# Tuning a minibinder for a bacterial HEPN domain

A tyrosine stands near one end of this binding site, offering both an aromatic face to lean on and a hydroxyl to hydrogen bond with. It belongs to the target, a bacterial HEPN domain-containing protein, which was paired with a 78-residue helical minibinder. All structures here were computed, and every verdict on binding came from a prediction about the interface, not an experiment.

Target: MRRETQQLLDKAQRAVVAAETLLDHGDADFAAGRAYYAMFYVAEALLHEKDLRSRKHSGVIALFGETFAKTGAMDAKFHRWLLDAFDKRILADYGVEAVLTREDSAQMIAQAREFLDTVRRLLERKA

Starting binder: MTDEEVYERSLEVSNDPRALLEFARELRRRIEAVGEPTEAQKEWARRAKARLRFLLDEGEEDGGIDPELAAEIREALR

Predicted structure:
């Protein structure tokens, strides 16, 4: 595993922990934001292992979808979770009326953890 | 459109601002044509608008969006 990939996975782990902390304090919208970033860092880590990258959030999500989800290299659910989290984070940041429930944010955190754990196992086995 | 078709459509256009703008316009036309839009249609309209705003901001920040397309998106977001 490359150093930058490990750094991205470490950032993803810290983002999951931050999301859990925020949710425990009742900050569902902020927790969802951290859960999104956890998934985003995981996707970047996978792309980095293939020498792929994008400076844009939309680019990372698209490259992940094309490289890993459409090919069957990863379960397509991870792409759906990432895009859904992206939309929910945007709505939480820009929309005044969009308030995520505790249950919505808890689900996003669980999805982020599963995505992170799956990718860690995948990359550790290739070592 | 069914809820699943709306969701799948939004996934297909998520990274292309022109295609997303056209999707948002079509969804709005469909909502206006029915007297009682579904909650899914309303939710996907809100999502499409938010995504367009994000892509506009992202493209204007790095200069990677066509100014005429940016103007069309700004008009559609009003």
């Amino acid at each position: 595993m490359r150093r930058e990939t490990q750094q991205l996975l470490d950032k993803a782990q810290r983002a999951v922990v931050a999301a859990e902390t925020l949710l425990d304090h009742g900050d569902a919208d902020f927790a969802a934001g951290r859960a999104y970033y956890a998934m985003f860092y995981v996707a970047e880590a996978l792309l980095h292992e293939k020498d792929l990258r994008s400076r844009k959030h939309s680019g990372v999500i698209a490259l992940f979808g094309e490289t890993f989800a459409k090919t069957g290299a990863m379960d397509a659910k991870f792409h759906r979770w990432l895009l859904d989290a992206f939309d929910k984070r945007i709505l939480a940041d820009y929309g005044v009326e969009a308030v995520l429930t505790r249950e919505d944010s808890a689900q996003m955190i669980a999805q982020a953890r599963e995505f992170l754990d799956t990718v860690r196992r995948l990359l550790e086995r290739k070592a | 459109m069914t809820d699943e078709e709306v969701y799948e459509r939004s996934l297909e256009v998520s990274n292309d601002p022109r295609a997303l703008l056209e999707f948002a316009r079509e969804l709005r036309r469909r909502i206006e044509a029915v007297g009682e839009p579904t909650e899914a249609q309303k939710e996907w309209a809100r999502r499409a608008k938010a995504r367009l705003r994000f892509l506009l901001d992202e493209g204007e920040e790095d200069g990677g969006i066509d100014p005429e397309l940016a103007a069309e998106i700004r008009e559609a977001l009003r």

That tyrosine, the target's Tyr94, lay beyond a hydrophobic stretch formed by Leu83, Phe86, Ile90 and Leu91, with charged Arg80, Asp84 and Asp87 alongside. The binder's first helix and the following loop covered the Arg80 end, while its third helix reached across to Tyr94. Each design was built from and compared with the reference, the best design up to that point.

## Design 1: Ser14 to Trp, Arg53 to Leu

Changing Ser14 to Trp and Arg53 to Leu gave a better predicted binder. The small loop serine had touched only the target's Leu83, whereas tryptophan spread across Ser58, Ile61, Ala62, Leu83 and Phe86. In the third helix, leucine leaned on the target's Tyr94 as arginine had. Covering more hydrophobic surface with the indole ring seemed the likelier benefit, though neither mutation was tested alone. Both entered the reference.

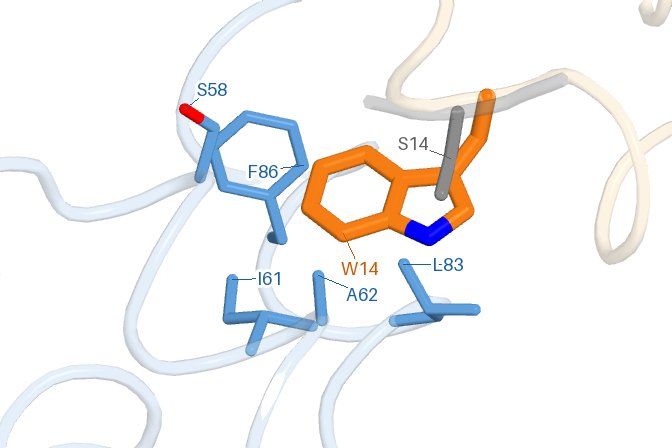
Ser14 to Trp by the target's Ser58, Ile61, Ala62, Leu83 and Phe86, with the old side chain gray, the new one orange and target residues blue. Each close-up shows one of several predicted models, with close polar atoms joined by dashes; the discussion ignores those that don't recur across predictions.

## Design 2: Tyr7 to Asn, Leu11 to Ala, Asp57 to Glu

Together, Tyr7 to Asn, Leu11 to Ala and Asp57 to Glu were predicted to be severely damaging. Tyr7 had rested against the target's Arg80, Leu11 had grazed Arg80 and Leu83, and Asp57 had hydrogen bonded to Tyr94. The variant could not be placed reliably, leaving it unclear whether shrinking the first-helix residues or lengthening the acid mattered more.

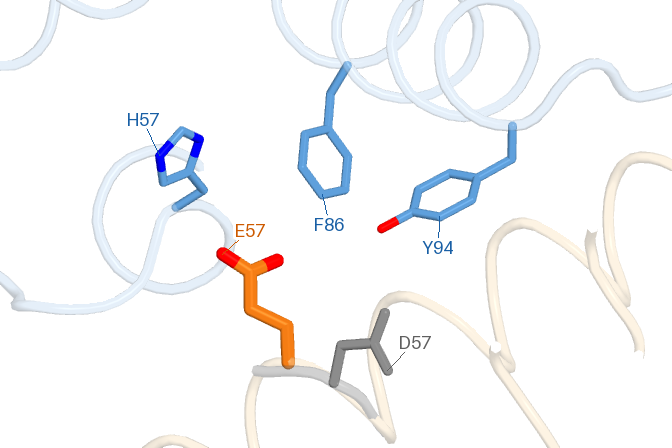
Asp57 to Glu near the target's His57, Phe86 and Tyr94.

## Design 3: Tyr7 to Lys

With Tyr7 changed to Lys, the binder was far less likely to bind, by the model. No trustworthy pose emerged, but the chemistry suggested a reason. An aromatic ring makes a good resting surface for the target's Arg80, whereas lysine removes that surface and brings another positive charge.

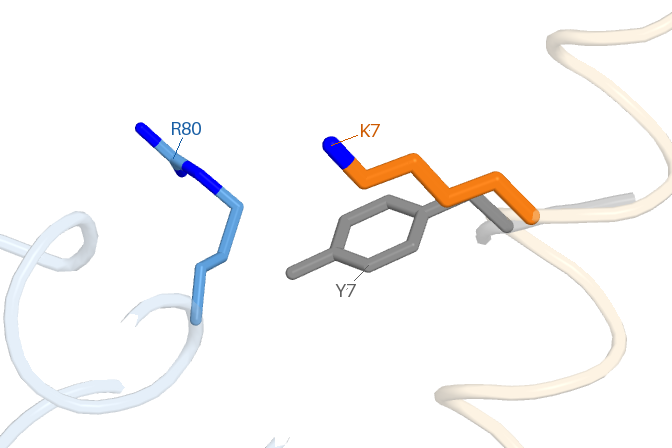
Tyr7 to Lys, laid onto the earlier pose, beside the target's Arg80.

## Design 4: Asn15 to Ser, Glu58 to Asp

Asn15 to Ser with Glu58 to Asp made a much poorer predicted binder. The loop's Asn15 had hydrogen bonded to the target's Ser58. The binder's Glu58 had touched Lys56 and hydrogen bonded to Ser58 and the backbone around His57. Shorter side chains may have fallen out of reach, although the new pose was too uncertain to tell.

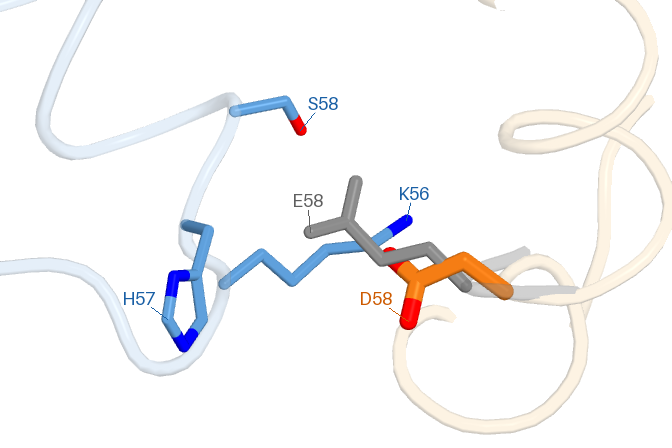
Glu58 to Asp by the target's Lys56, His57 and Ser58.

## Design 5: Ser10 to Tyr

Ser10 to Tyr was predicted to stabilize the complex. Serine had made no lasting contact from the first helix, but tyrosine laid its ring against the target's Leu83 and hydrogen bonded to Asp87. A greasy ring with a polar tip plausibly suited this border between hydrophobic and acidic surface. The gain came despite the binder's Arg51 losing its salt bridge to Asp87, and Tyr10 joined the reference.

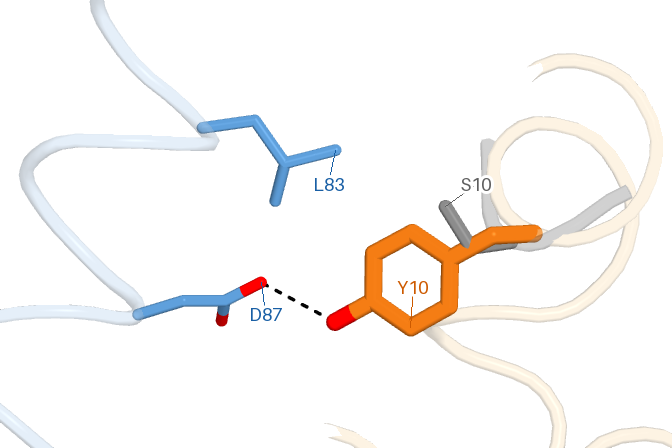
Ser10 to Tyr with the target's Leu83 and Asp87.

## Design 6: Tyr10 to Phe, Arg51 to Asp

The model found binding much less likely after Tyr10 to Phe and Arg51 to Asp, and offered no dependable pose. Phenylalanine lacked the hydroxyl that had reached the target's Asp87. Arg51 had touched Phe86 and hydrogen bonded to Ser58, and its replacement put a short acid near an already acidic patch. Either could have been responsible.

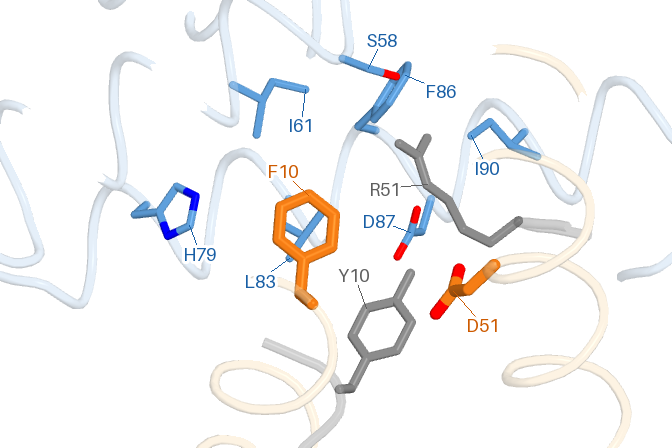
Tyr10 to Phe and Arg51 to Asp, laid onto the earlier pose, among the target's Ser58, Ile61, Leu83, Phe86 and Asp87.

## Design 7: Asn15 to His, Glu61 to Arg

Asn15 to His plus Glu61 to Arg was predicted to destabilize the complex greatly. Histidine lost asparagine's faint contact with the target's Ser58 and Ala62, while binder position 61 stayed unengaged. The binder's Glu58 also lost its hydrogen bond to Ser58. These modest changes did not fully explain so large a drop.

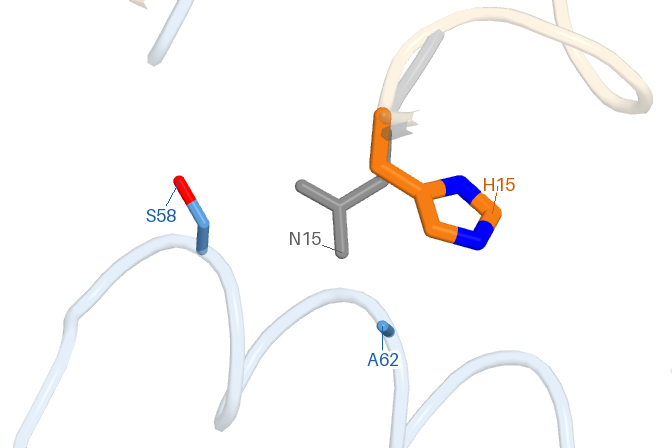
Asn15 to His near the target's Ser58 and Ala62.

## Design 8: Arg47 to Tyr, Glu61 to Trp

A far poorer predicted binder resulted from Arg47 to Tyr and Glu61 to Trp. From the third helix, Arg47 had formed salt bridges with the target's Asp84 and Asp87, which neutral tyrosine could not replace. Glu61 had held no regular contact. Losing the charge was the natural suspect, but paired mutations and an unresolved pose left that unproven.

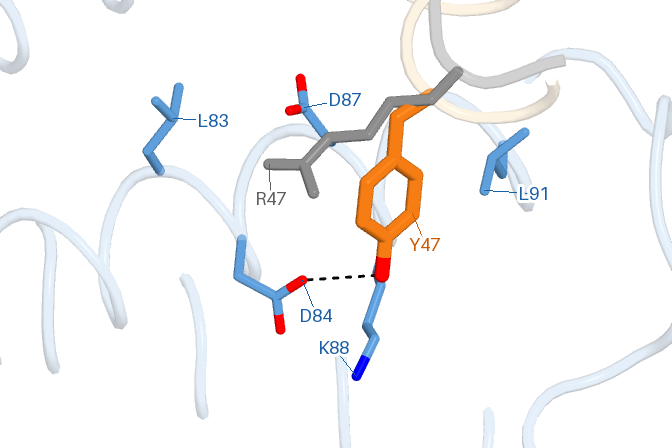
Arg47 to Tyr among the target's Leu83, Asp84, Asp87, Lys88 and Leu91.

## Design 9: Leu11 to Asn, Phe54 to Leu

Combining Leu11 to Asn with Phe54 to Leu was predicted to be highly damaging. Asparagine brushed the target's His79 and Leu83 as leucine had, but brought a polar group beside Leu83. Leu54 kept phenylalanine's contacts with Phe86 and Ile90, and met Tyr94 through a backbone hydrogen bond instead of packing. The binder's Arg51 and Glu58 lost hydrogen bonds to the target's Ser58. No single cause stood out.

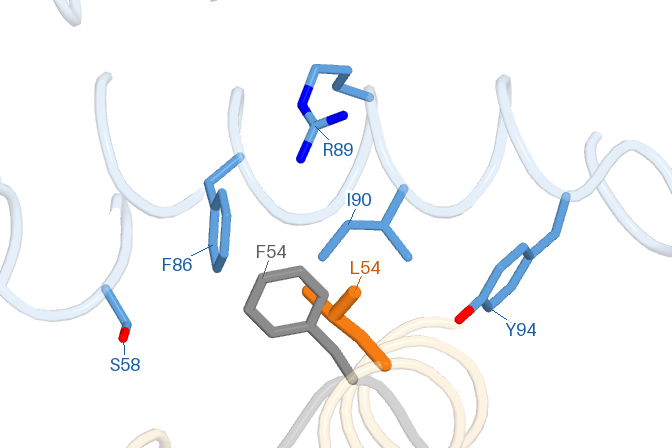
Phe54 to Leu by the target's Phe86, Ile90 and Tyr94.

## Design 10: Glu43 to Arg, Phe54 to Ala

Glu43 to Arg with Phe54 to Ala was predicted to be advantageous. Neither residue at position 43 engaged the target. Ala54 still touched the target's Ile90 and Tyr94 but gave up Phe86, which the binder's Trp14 now contacted. Removing bulk may have let the helices settle, or the added positive charge may have suited the acidic patch from a distance. Both mutations were carried forward.

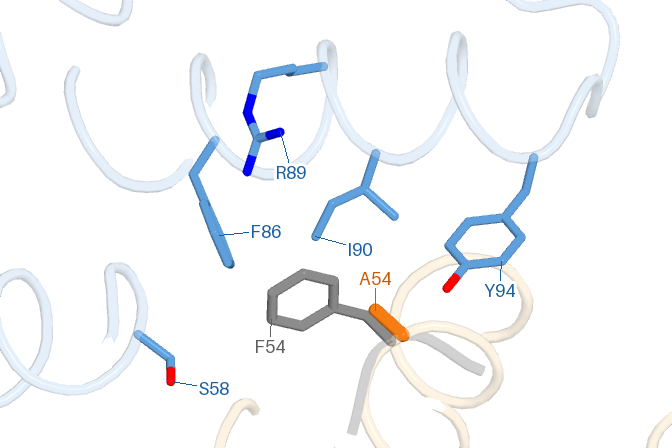
Phe54 to Ala by the target's Phe86, Ile90 and Tyr94.

## Design 11: Tyr7 to Lys

On the updated reference, Tyr7 to Lys gave a much poorer predicted binder. This time the pose showed lysine close to the target's Arg80, like charge against like charge, where the ring had been. The binder's Glu4 lost its salt bridge with Arg80 too, suggesting that the disturbance spread along the helix.

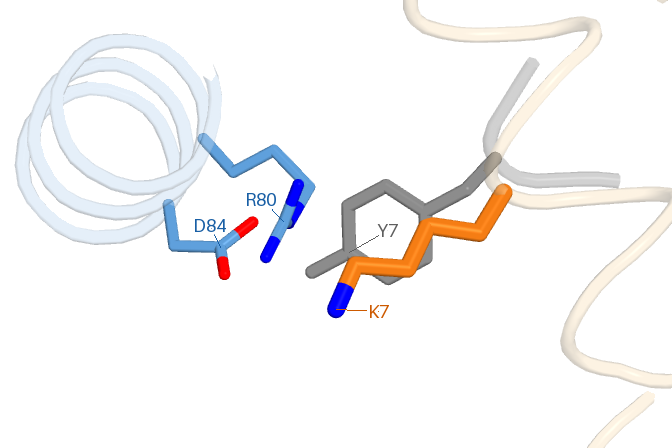
Tyr7 to Lys facing the target's Arg80 and Asp84.

## Design 12: Tyr7 to Lys, Arg30 to Glu

Pairing Tyr7 to Lys with Arg30 to Glu left the binder far less likely to bind, by the model. Lys7 made no persistent contact, and position 30, in the second helix, made none before or after. The target's Arg80 again lost both the ring and Glu4. A new salt bridge between the binder's Glu58 and the target's Lys56 evidently did not compensate.

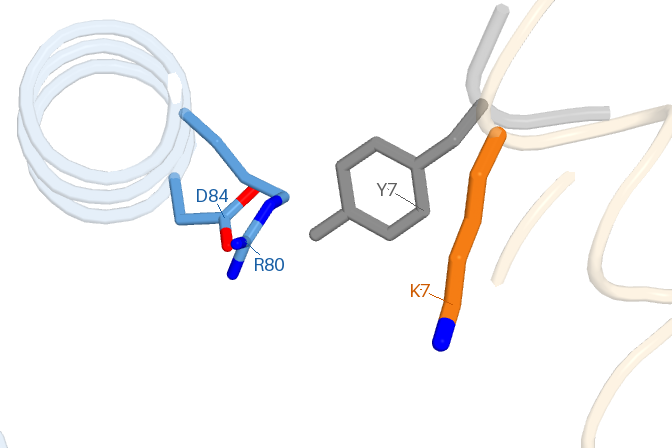
Tyr7 to Lys near the target's Arg80 and Asp84.

## Design 13: Tyr7 to Lys, Trp44 to His

Tyr7 to Lys alongside Trp44 to His was predicted to destabilize the complex sharply. Position 44, in the third helix, had no stable target partner either way. The binder's Leu11 now touched the target's Arg80, but apparently could not stand in for the missing ring and Glu4 salt bridge.

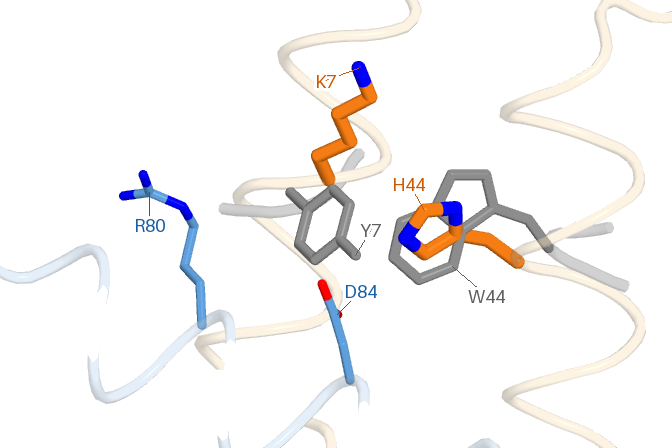
Tyr7 to Lys and Trp44 to His, with the target's Arg80 and Asp84.

## Design 14: Tyr7 to Lys, Arg29 to Ala, Gln41 to Asp

The trio of Tyr7 to Lys, Arg29 to Ala and Gln41 to Asp was predicted to do heavy damage. Positions 29 and 41 stayed off the interface, and the target's Arg80 lost its usual partners. Making the binder more negative elsewhere did not rescue the lysine, consistent with a local problem.

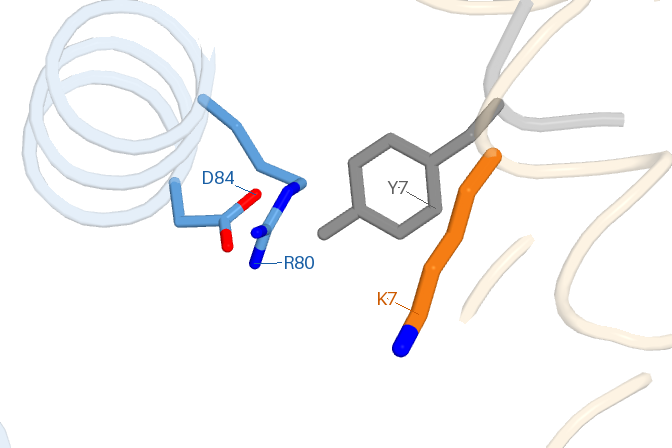
Tyr7 to Lys opposite the target's Arg80 and Asp84.

## Design 15: Glu36 to Arg

Glu36 to Arg was predicted to be tolerated, with essentially no change. Neither side chain engaged the target from this loop, which probably explained why a charge reversal mattered so little. The reference kept Glu36.

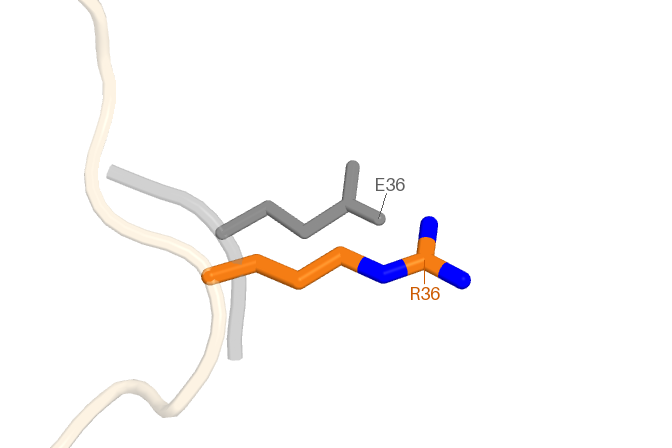
Glu36 to Arg, with no target residue close enough to draw.

## Design 16: Trp44 to His

By itself, Trp44 to His made a poorer predicted binder. Neither residue made steady contact with the target, and the binder's Arg47 even gained a hydrogen bond to the backbone of the target's Leu83. The contacts did not explain the loss, though tryptophan may have supported the binder's own fold.

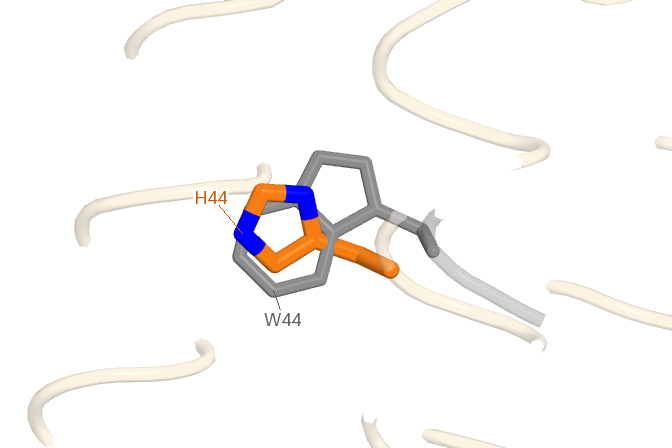
Trp44 to His, with no target residue near enough to show.

## Design 17: Leu11 to Phe, Asp16 to Asn

After Leu11 to Phe and Asp16 to Asn, the model judged binding far less likely. Leucine had only skimmed the target's His79 and Leu83, whereas phenylalanine pressed against Ala62 and His79. Loop position 16 remained unengaged. The pose shifted, separating the binder's Tyr7 from Arg80 and Tyr10 from Leu83 and Asp87. The larger ring may have won its contacts by displacing more useful ones.

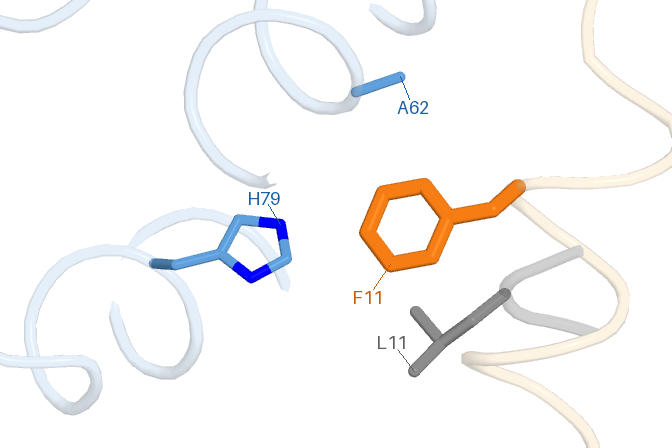
Leu11 to Phe by the target's Ala62 and His79, with the old binder laid onto the new pose.

## Design 18: Leu53 to Arg, Ala54 to Gln, Leu69 to Phe

Leu53 to Arg, Ala54 to Gln and Leu69 to Phe produced a better predicted binder. The restored Arg53 lay against the target's Tyr94 as leucine had, and Gln54 kept alanine's contacts with Ile90 and Tyr94. Position 69, in the fourth helix, stayed off the interface. Long side chains with polar tips may suit this partly polar edge, but the unchanged partners did not reveal what helped. All three entered the reference.

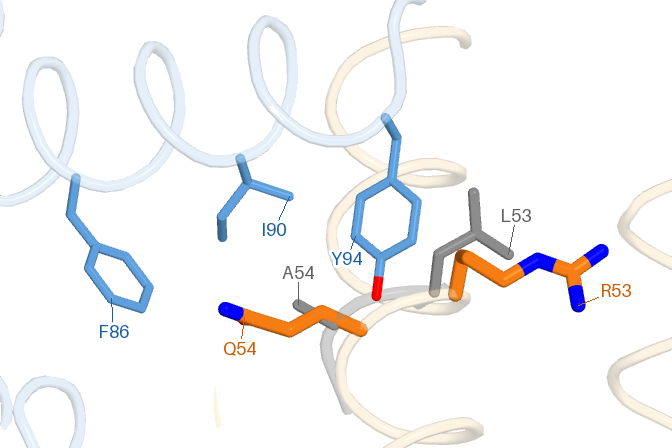
Ala54 to Gln and Leu53 to Arg by the target's Phe86, Ile90 and Tyr94.

## Design 19: Tyr7 to Lys, Gln54 to Ala

Tyr7 to Lys with Gln54 to Ala was predicted to be strongly destabilizing. Alanine retained glutamine's contacts with the target's Ile90 and Tyr94. Lys7, however, left Arg80, and the binder's Asp3 and Glu4 lost their salt bridges to it. Given its earlier effects alone, lysine was probably the main cause.

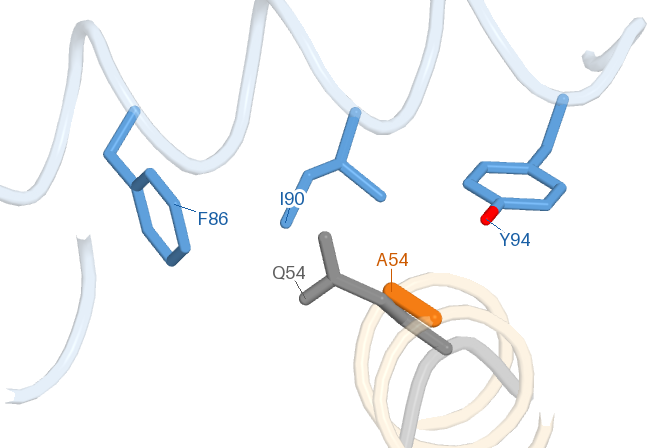
Gln54 to Ala near the target's Phe86, Ile90 and Tyr94.

## What this target wants

Design 18 finished as the best, a far better predicted binder than the start, with a confidently modelled interface. Its net mutations were Ser10 to Tyr, Ser14 to Trp, Glu43 to Arg, Phe54 to Gln and Leu69 to Phe.

Final binder: MTDEEVYERYLEVWNDPRALLEFARELRRRIEAVGEPTEAQKRWARRAKARLRQLLDEGEEDGGIDPEFAAEIREALR

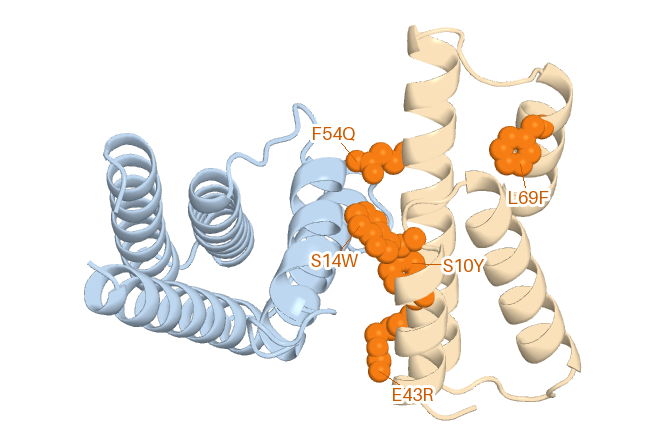
The final complex, with the target pale blue, the binder pale orange and side chains that differ from the start as orange spheres.

The predictions favored aromatic residues along the binder's first helix and loop. Tyr7 met the target's Arg80, supported by acidic Asp3 and Glu4. Tyr10 linked the target's Leu83 and Asp87, and Trp14 covered the patch around Ile61, Ala62 and Phe86. Evidence was most direct for positions 7 and 10, which were mutated alone.

On the third helix, the favored designs kept positive Arg47 opposite the target's Asp84 and Asp87, Arg51 against Phe86, and Asp57 hydrogen bonded to Tyr94. Position 53 accepted leucine or arginine beside Tyr94, and position 54 needed no ring to meet Ile90 and Tyr94.

Above all, the predictions argued against lysine at binder position 7, and more mildly against histidine in place of Trp44. Replacing Leu11, Asn15, Arg47, Arg51, Asp57 or Glu58 also went with poor predicted binding, though only in combinations, so those warnings were less certain.